# Nanobody substitutions against a Helicobacter GP-PDE domain-containing protein

The target was a GP-PDE domain-containing protein from Helicobacter, possibly a single domain of it, and the binder was a 126-residue nanobody.

Target sequence: MIIIGYYPIVSESFSKISDIEGIDNTQGLVWFDSSDDKMFFLSRFCLQNNVPYAVKIENIKDLLIYANLKAKYVLLQKSPEKYQKIAETYLLDTKILYIIEEIEEIEEIAKMGIDGVIFEQVLC

Starting nanobody: EVQLVESGGGLVQPGGSLRLSCAASGFTFSEYWMYWVRQAPGKGLEWVATIETDENNKYYVDSVKGRFTISRDNAKKSLYLQMNSLRAEDTAVYYCARYFVERGLETGDPVIKLYRGQGTLVTVSS

Here is the predicted structure of the unmutated complex.
């Protein structure tokens, strides 16, 4: 299970962007809300430049689209088990991260077989 | 060495037009997305327009849509910005730009950097 943002585990840093102007001097793994990815400009920019990125999504359609656009992660707030079943059915390389607030949530998410968790504080 | 040299700026009245040019050298121009960014007096950089490698995909900030047109000539290694219906708020130094990604040797973490030329001043005033 991937665990992002819990000491003492070394994990990736995340940098939020909401438009092209936020890209300059961005370091670490870029992430954005799918609603901010107008015409897939941000995702296609990352793909073109071999920049690993994550996207916060609200539906299964976006999981499939962003997997084809080579997103490293998708970030979920709800129903991670439904998304995980789809990702496994189609053998997607994109990993699912469920957003959590407390370490105690990990055990329940691990029982669902979810790829990973990310602490909400990493996304702020 | 990568070089971007902008030209074509000047003083123009509101409603007027200008065409900016950018001469590129030191890299394979046809393989890179190209950008125009601008900086108004006392303000930060604002993205204006982007063109992909093949001219078929162009993107604009909302404030310039329908007035500005980005274009490129890969054979001449040149980028252009046609600016029509200019407004006072378009007054800025305009930069031709590209992005590149650096990676840390120890971590491999990408850092996205903007490379731009020295710019050309566009002043829109009565």
């Amino acid at each position: 299970m991937i665990i992002i943002g819990y000491y003492p585990i070394v994990s990736e840093s995340f940098s939020k962007i909401s438009d092209i102007e936020g890209i300059d001097n961005t370091q670490g793994l870029v992430w954005f809300d799918s609603s901010d990815d107008k015409m897939f400009f941000l995702s296609r920019f990352c793909l073109q430049n071999n920049v690993p990125y994550a996207v916060k999504i609200e539906n299964i359609k976006d999981l499939l689209i962003y997997a084809n656009l080579k997103a490293k992660y998708v970030l979920l707030q709800k129903s991670p088990e439904k998304y995980q079943k789809i990702a496994e059915t189609y053998l997607l390389d994109t990993k699912i991260l469920y957003i959590i607030e407390e370490i105690e949530e990990i055990e329940e998410i691990a029982k669902m077989g979810i790829d990973g968790v990310i602490f909400e504080q990493v996304l702020c | 060495e990568v070089q971007l040299v902008e030209s074509g700026g000047g003083l123009v009245q509101p409603g007027g037009s200008l065409r900016l040019s950018c001469a590129a050298s030191g890299f394979t121009f046809s393989e890179y997305w190209m950008y125009w960014v601008r900086q108004a007096p006392g303000k930060g950089l604002e993205w204006v327009a982007t063109i992909e490698t093949d001219e078929n995909n162009k993107y604009y900030v909302d404030s310039v849509k329908g007035r500005f047109t980005i274009s490129r000539d890969n054979a001449k290694k040149s980028l252009y910005l046609q600016m029509n219906s200019l407004r006072a708020e378009d007054t800025a130094v305009y930069y031709c730009a590209r992005y590149f990604v650096e990676r840390g040797l120890e971590t491999g973490d990408p850092v996205i950097k903007l490379y731009r030329g020295q710019g050309t001043l566009v002043t829109v005033s009565s």

The target's site combined helical residues, including Ile20, Ile23, Phe41, Arg44, Phe45 and Asn49, with loop residues Met39, Val51 and the polar stretch from Asp24 to Gly28. Numbering is sequential along each chain and follows no antibody scheme. All structures and binding outcomes were computed, not measured.

## Leucine in place of Glu31, tyrosine in place of Glu52

Versus the starting design, this variant was predicted to be the weaker binder. Glu52 in CDR2 had formed a salt bridge with the target's Arg44, while Glu31 in CDR1 had only grazed Gln48. The variant could not be placed reliably on the target. Losing the charge pair was a plausible cause, though neither substitution was tested alone.

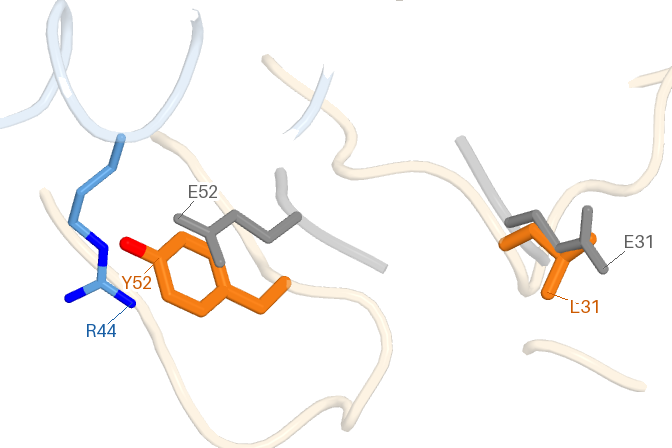
Tyrosine in place of Glu52 and leucine in place of Glu31, with old side chains gray, new ones orange and the target's Arg44 blue. Here and below, any dashes link polar atoms that lie close in one sampled model; the text counts only contacts that most of the models share.

## Aspartate in place of Tyr99, isoleucine in place of Arg103, asparagine in place of Pro110

Given these CDR3 substitutions, the variant was expected to fall short of the starting design in binding. Tyr99 had rested against the target's Ile23, Asp24 and Phe45. Pro110 had touched the target's Pro52 and shared a backbone hydrogen bond with Gly28, while Arg103 had no lasting partner. No dependable complex emerged, perhaps because a charge replaced an aromatic ring beside hydrophobic residues.

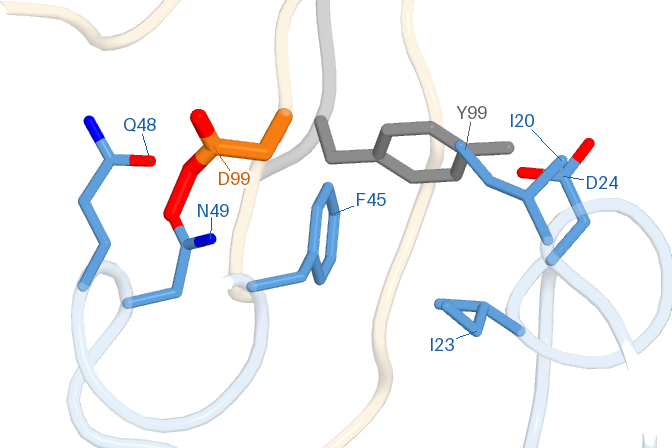
Aspartate in place of Tyr99, with target residues including Ile23, Asp24 and Phe45.

## Aspartate in place of Tyr99, glutamate in place of Leu114

This pair read as a large loss in predicted affinity relative to the starting design. It removed the Tyr99 ring and altered Leu114, whose backbone had hydrogen-bonded to the target's Asp24. The binding geometry was uncertain, but two added carboxylates near that acidic residue may have been repelled.

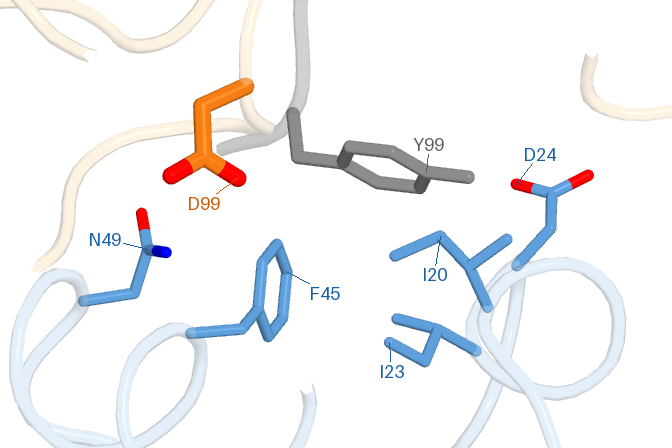
Aspartate in place of Tyr99, laid onto the earlier design's pose, with target residues including Ile23, Asp24 and Phe45.

## Asparagine in place of Tyr99, glutamate in place of Leu114

For this pair, the computed binding verdict against the starting design was unfavorable. Again the model found no trustworthy arrangement. The loss was smaller than with aspartate at 99, the only difference from the previous variant, suggesting that a neutral amide suited the surface around the target's Ile23 and Phe45 better than a charge did.

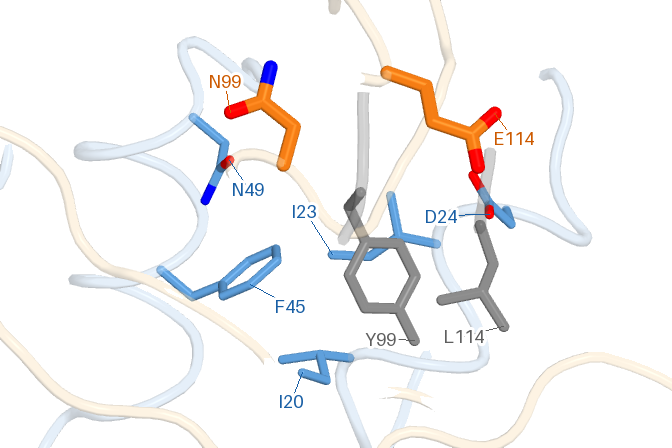
Asparagine in place of Tyr99 and glutamate in place of Leu114, with target residues including Ile23, Asp24 and Phe45.

## Asparagine in place of Tyr32, serine in place of Asn56, proline in place of Leu105

Per the model, these substitutions probably enhanced recognition of the target, and the variant became the current lead. None of the three positions held a stable target contact before or after, yet CDR3 rearranged. Val101 gained packing against the target's Asn49, Val111 left Gln27, and backbone hydrogen bonds from Ile112 to Thr26 and from Leu114 to Asp24 disappeared. Proline restricts the backbone and might have reshaped the loop, but its contribution was not isolated.

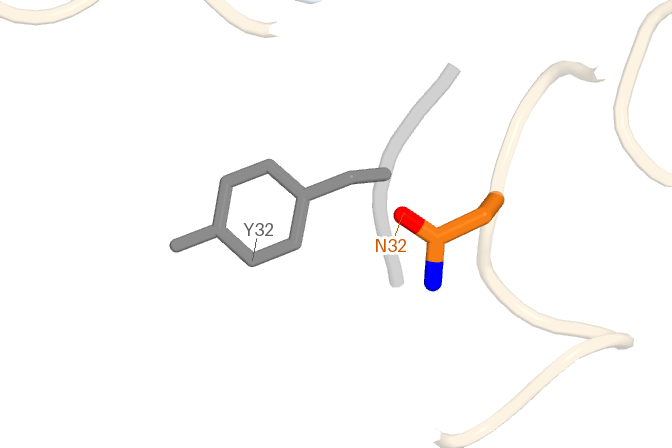
Asparagine in place of Tyr32, with no target residue close enough to draw.

## Asparagine in place of Pro110

The predicted effect on binding was favorable, and the substitution was kept. In the current lead, Pro110 had come to lie against the target's Ile23, bonding backbone to backbone with Asn25. Asparagine preserved both contacts and added hydrogen bonding to Thr26, including a link between backbones. Unlike proline, it has a backbone NH and a polar side chain, which probably suited this loop. Its earlier appearance in a losing variant had come alongside Asp99 and Ile103, before CDR3 rearranged.

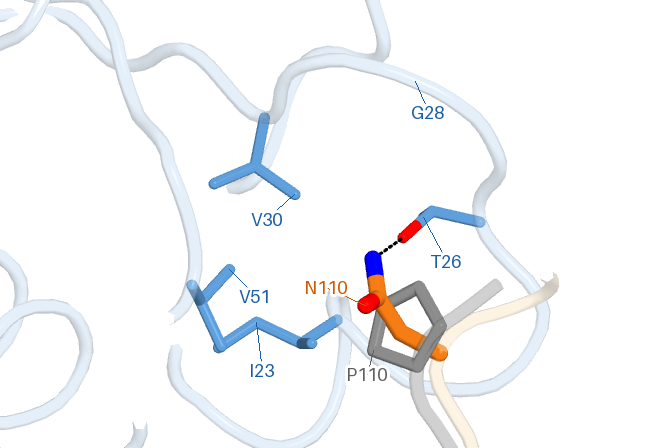
Asparagine in place of Pro110, with target residues including Ile23, Thr26 and Gly28.

## Glutamate in place of Leu114

Versus the current lead, this variant was predicted to be the stronger binder, and it was carried forward. Neither residue engaged the target consistently, so contacts did not explain the gain. The result hinted that position 99 had driven the earlier paired losses, although the surrounding design had since changed.

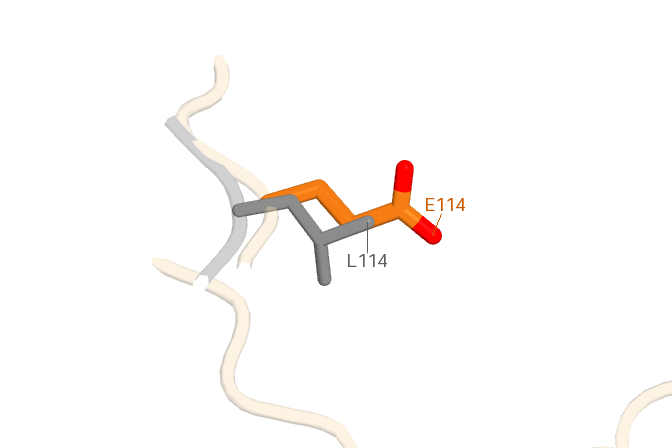
Glutamate in place of Leu114, with no target residue near enough to show.

## Aspartate in place of Glu31, proline in place of Trp33, leucine in place of Glu52

Given these substitutions, the variant was expected to fall far short of the current lead in binding. Trp33 had spanned the target's Phe41, Arg44, Phe45 and Gln48, Glu52 had paired with Arg44, and the Glu31 backbone had bonded to Gln48. No convincing placement remained. Proline cannot supply a broad aromatic face, nor leucine a charge, so either change or both could have undermined the grip on this helix.

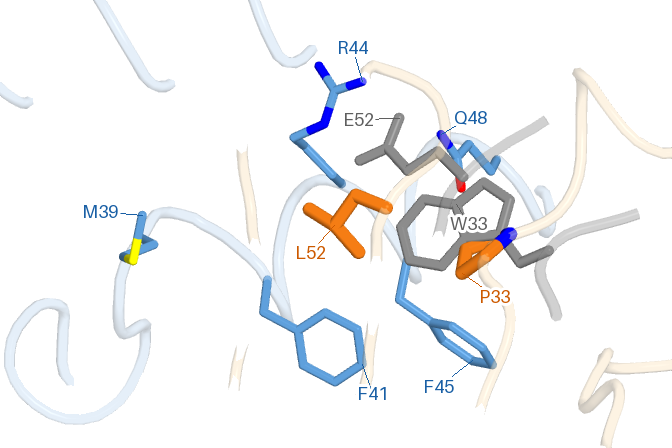
Proline in place of Trp33 and leucine in place of Glu52, with target residues including Phe41, Arg44 and Phe45.

## Aspartate in place of Tyr59

This substitution read as a large drop in modelled affinity from the current lead. Tyr59 in CDR2 had lain against the target's Met39 and Phe41, whereas aspartate made no persistent contact. A short, charged side chain was probably unable to cover that hydrophobic patch.

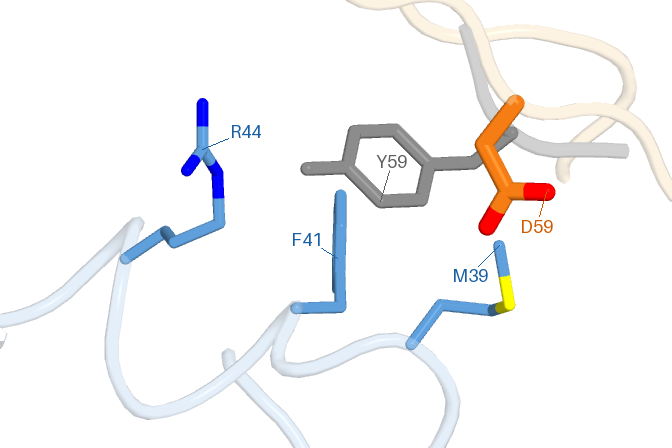
Aspartate in place of Tyr59, with the target's Met39, Phe41 and Arg44.

## Aspartate in place of Glu52

Here the predicted binding verdict against the current lead was unfavorable. The salt bridge to the target's Arg44 survived, and the binder's Tyr59 gained a hydrogen bond to that arginine, but Arg103 lost its bond to the target's Asn50 backbone. Charge alone seemed insufficient, and glutamate's extra methylene may have allowed better spacing.

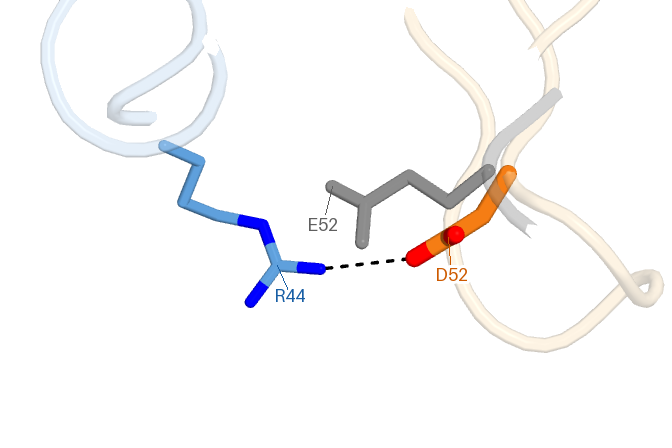
Aspartate in place of Glu52, with the target's Arg44.

## Histidine in place of Ile112

Per the model, histidine probably impaired recognition severely relative to the current lead. Ile112 had touched the target's Glu21 and Asp24, hydrogen-bonding to the latter through its own backbone. Histidine retained the Asp24 contacts but lost Glu21. Its ring may have fitted poorly, though this modest contact change did not fully explain so large a loss.

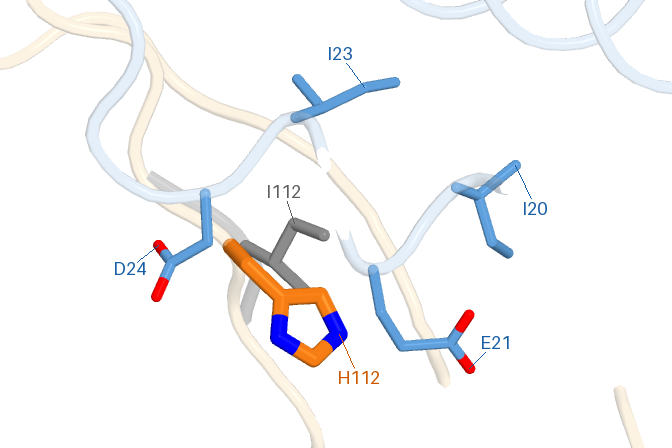
Histidine in place of Ile112, with the target's Ile20, Glu21, Ile23 and Asp24.

## Tyrosine in place of Val101

The computed effect on binding was strongly unfavorable compared with the current lead. Val101 had nestled among the target's Ile23, Phe45, Asn49 and Val51, with its backbone bonded to Asn49. Tyrosine kept only Ile23 and Val51. Elsewhere, Arg103 lost its bond to the target's Asn50, Ile112 shifted from Glu21 onto Ile23 and Phe45, and Glu114 came near the target's like-charged Glu21. The ring was probably too bulky for the hollow and displaced CDR3.

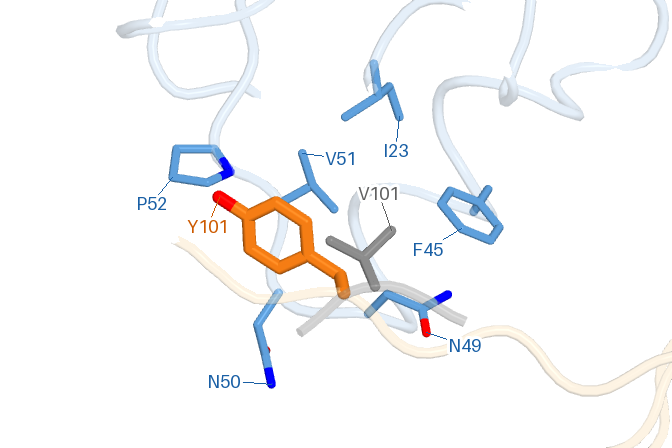
Tyrosine in place of Val101, with target residues including Ile23, Phe45, Asn49 and Val51.

## Aspartate in place of Gly104, asparagine in place of Ile112

Versus the current lead, this variant was predicted to bind more strongly, and both substitutions were kept. Asn112 gave up packing against the target's Glu21 but retained the Asp24 contacts and added hydrogen bonds to the backbones of Ile20 and Asp24. The binder's Tyr99 gained packing against Ile20 and Phe45, while Arg103 released the target's Asn50. Position 104 had no regular partner in either form. A compact amide satisfying backbone groups was a plausible explanation, but Asp104 may also have contributed.

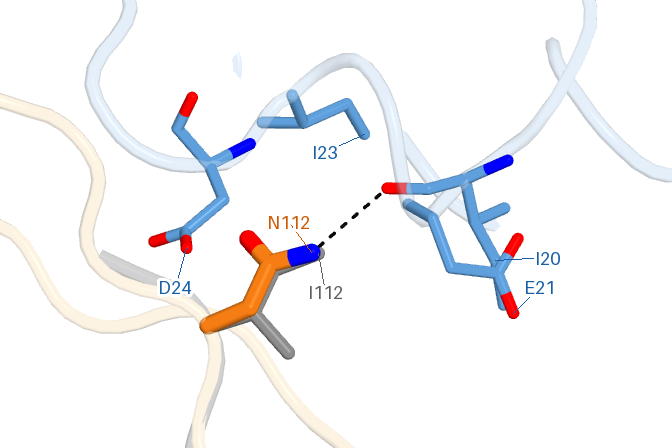
Asparagine in place of Ile112, with the target's Ile20, Glu21, Ile23 and Asp24.

## Tyrosine in place of Asn57, glutamine in place of Asp109, leucine in place of Asn110

Given these substitutions, the variant was expected to bind far more weakly than the current lead. Tyr57 leaned on the target's Arg44, which asparagine had only brushed. Gln109 touched the target's Gln27 without the hydrogen bond Asp109 had made. Leu110 kept the target's Ile23 and Asn25 and reached Val51, but lost the bonds to Thr26. Taken together, extra packing apparently did not repay the lost polar contacts.

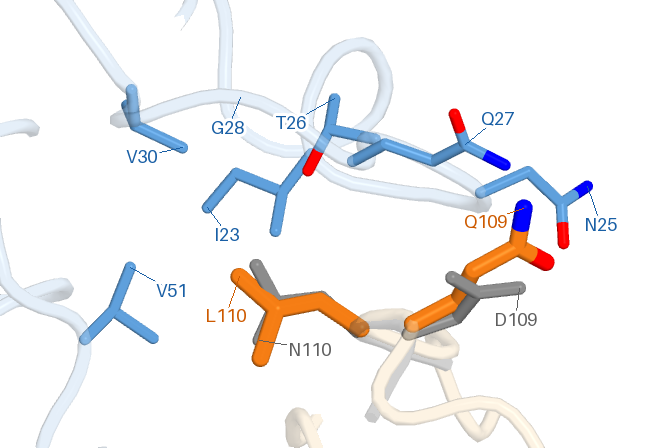
Leucine in place of Asn110 and glutamine in place of Asp109, with target residues including Ile23, Thr26, Gln27 and Val51.

## Phenylalanine in place of Tyr99

This substitution read as a loss in predicted affinity against the current lead. Both rings sat against the target's Ile20 and Phe45, so the contacts did not reveal why the hydroxyl mattered.

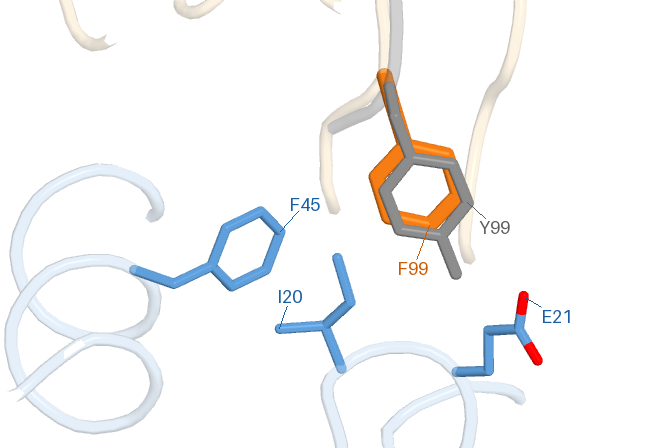
Phenylalanine in place of Tyr99, with the target's Ile20, Glu21 and Phe45.

## The final design and what the predictions favored

The best design was the variant that introduced Asp104 and Asn112, which also carried Asn32, Ser56, Pro105, Asn110 and Glu114. It was predicted to bind far better than the start, with a confidently modelled interface.

Final nanobody: EVQLVESGGGLVQPGGSLRLSCAASGFTFSENWMYWVRQAPGKGLEWVATIETDESNKYYVDSVKGRFTISRDNAKKSLYLQMNSLRAEDTAVYYCARYFVERDPETGDNVNKEYRGQGTLVTVSS

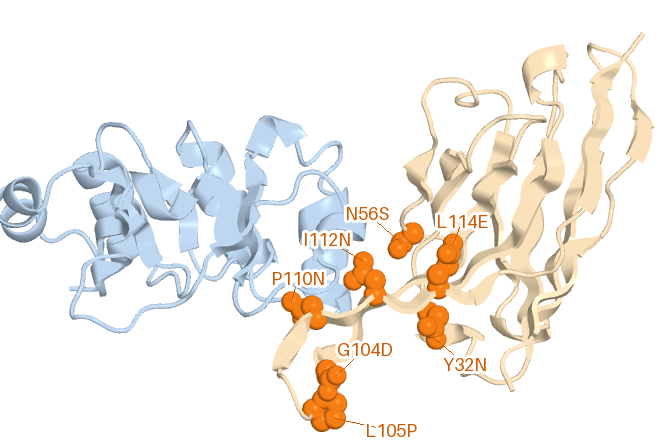
The final complex, with the target pale blue, the binder pale orange and side chains that differ from the start as orange spheres.

Around the target's Phe41 and Phe45, the predictions favored aromatic binder residues, namely Trp33, Tyr59 and Tyr99, with glutamate at 52 reaching the target's Arg44. Position 101 was best served by compact, hydrophobic valine. Along the target's stretch from Ile20 to Gln27, they favored small hydrogen-bonding residues: Asp109, Asn110 and Asn112.

The predictions argued against aspartate at 59, a shorter acid at 52, phenylalanine at 99, tyrosine at 101 and histidine at 112. On the less direct evidence of combined substitutions, they also disfavored small polar residues at 99, removing Trp33 or the charge at 52, and trading hydrogen bonds to the target's polar loop for packing.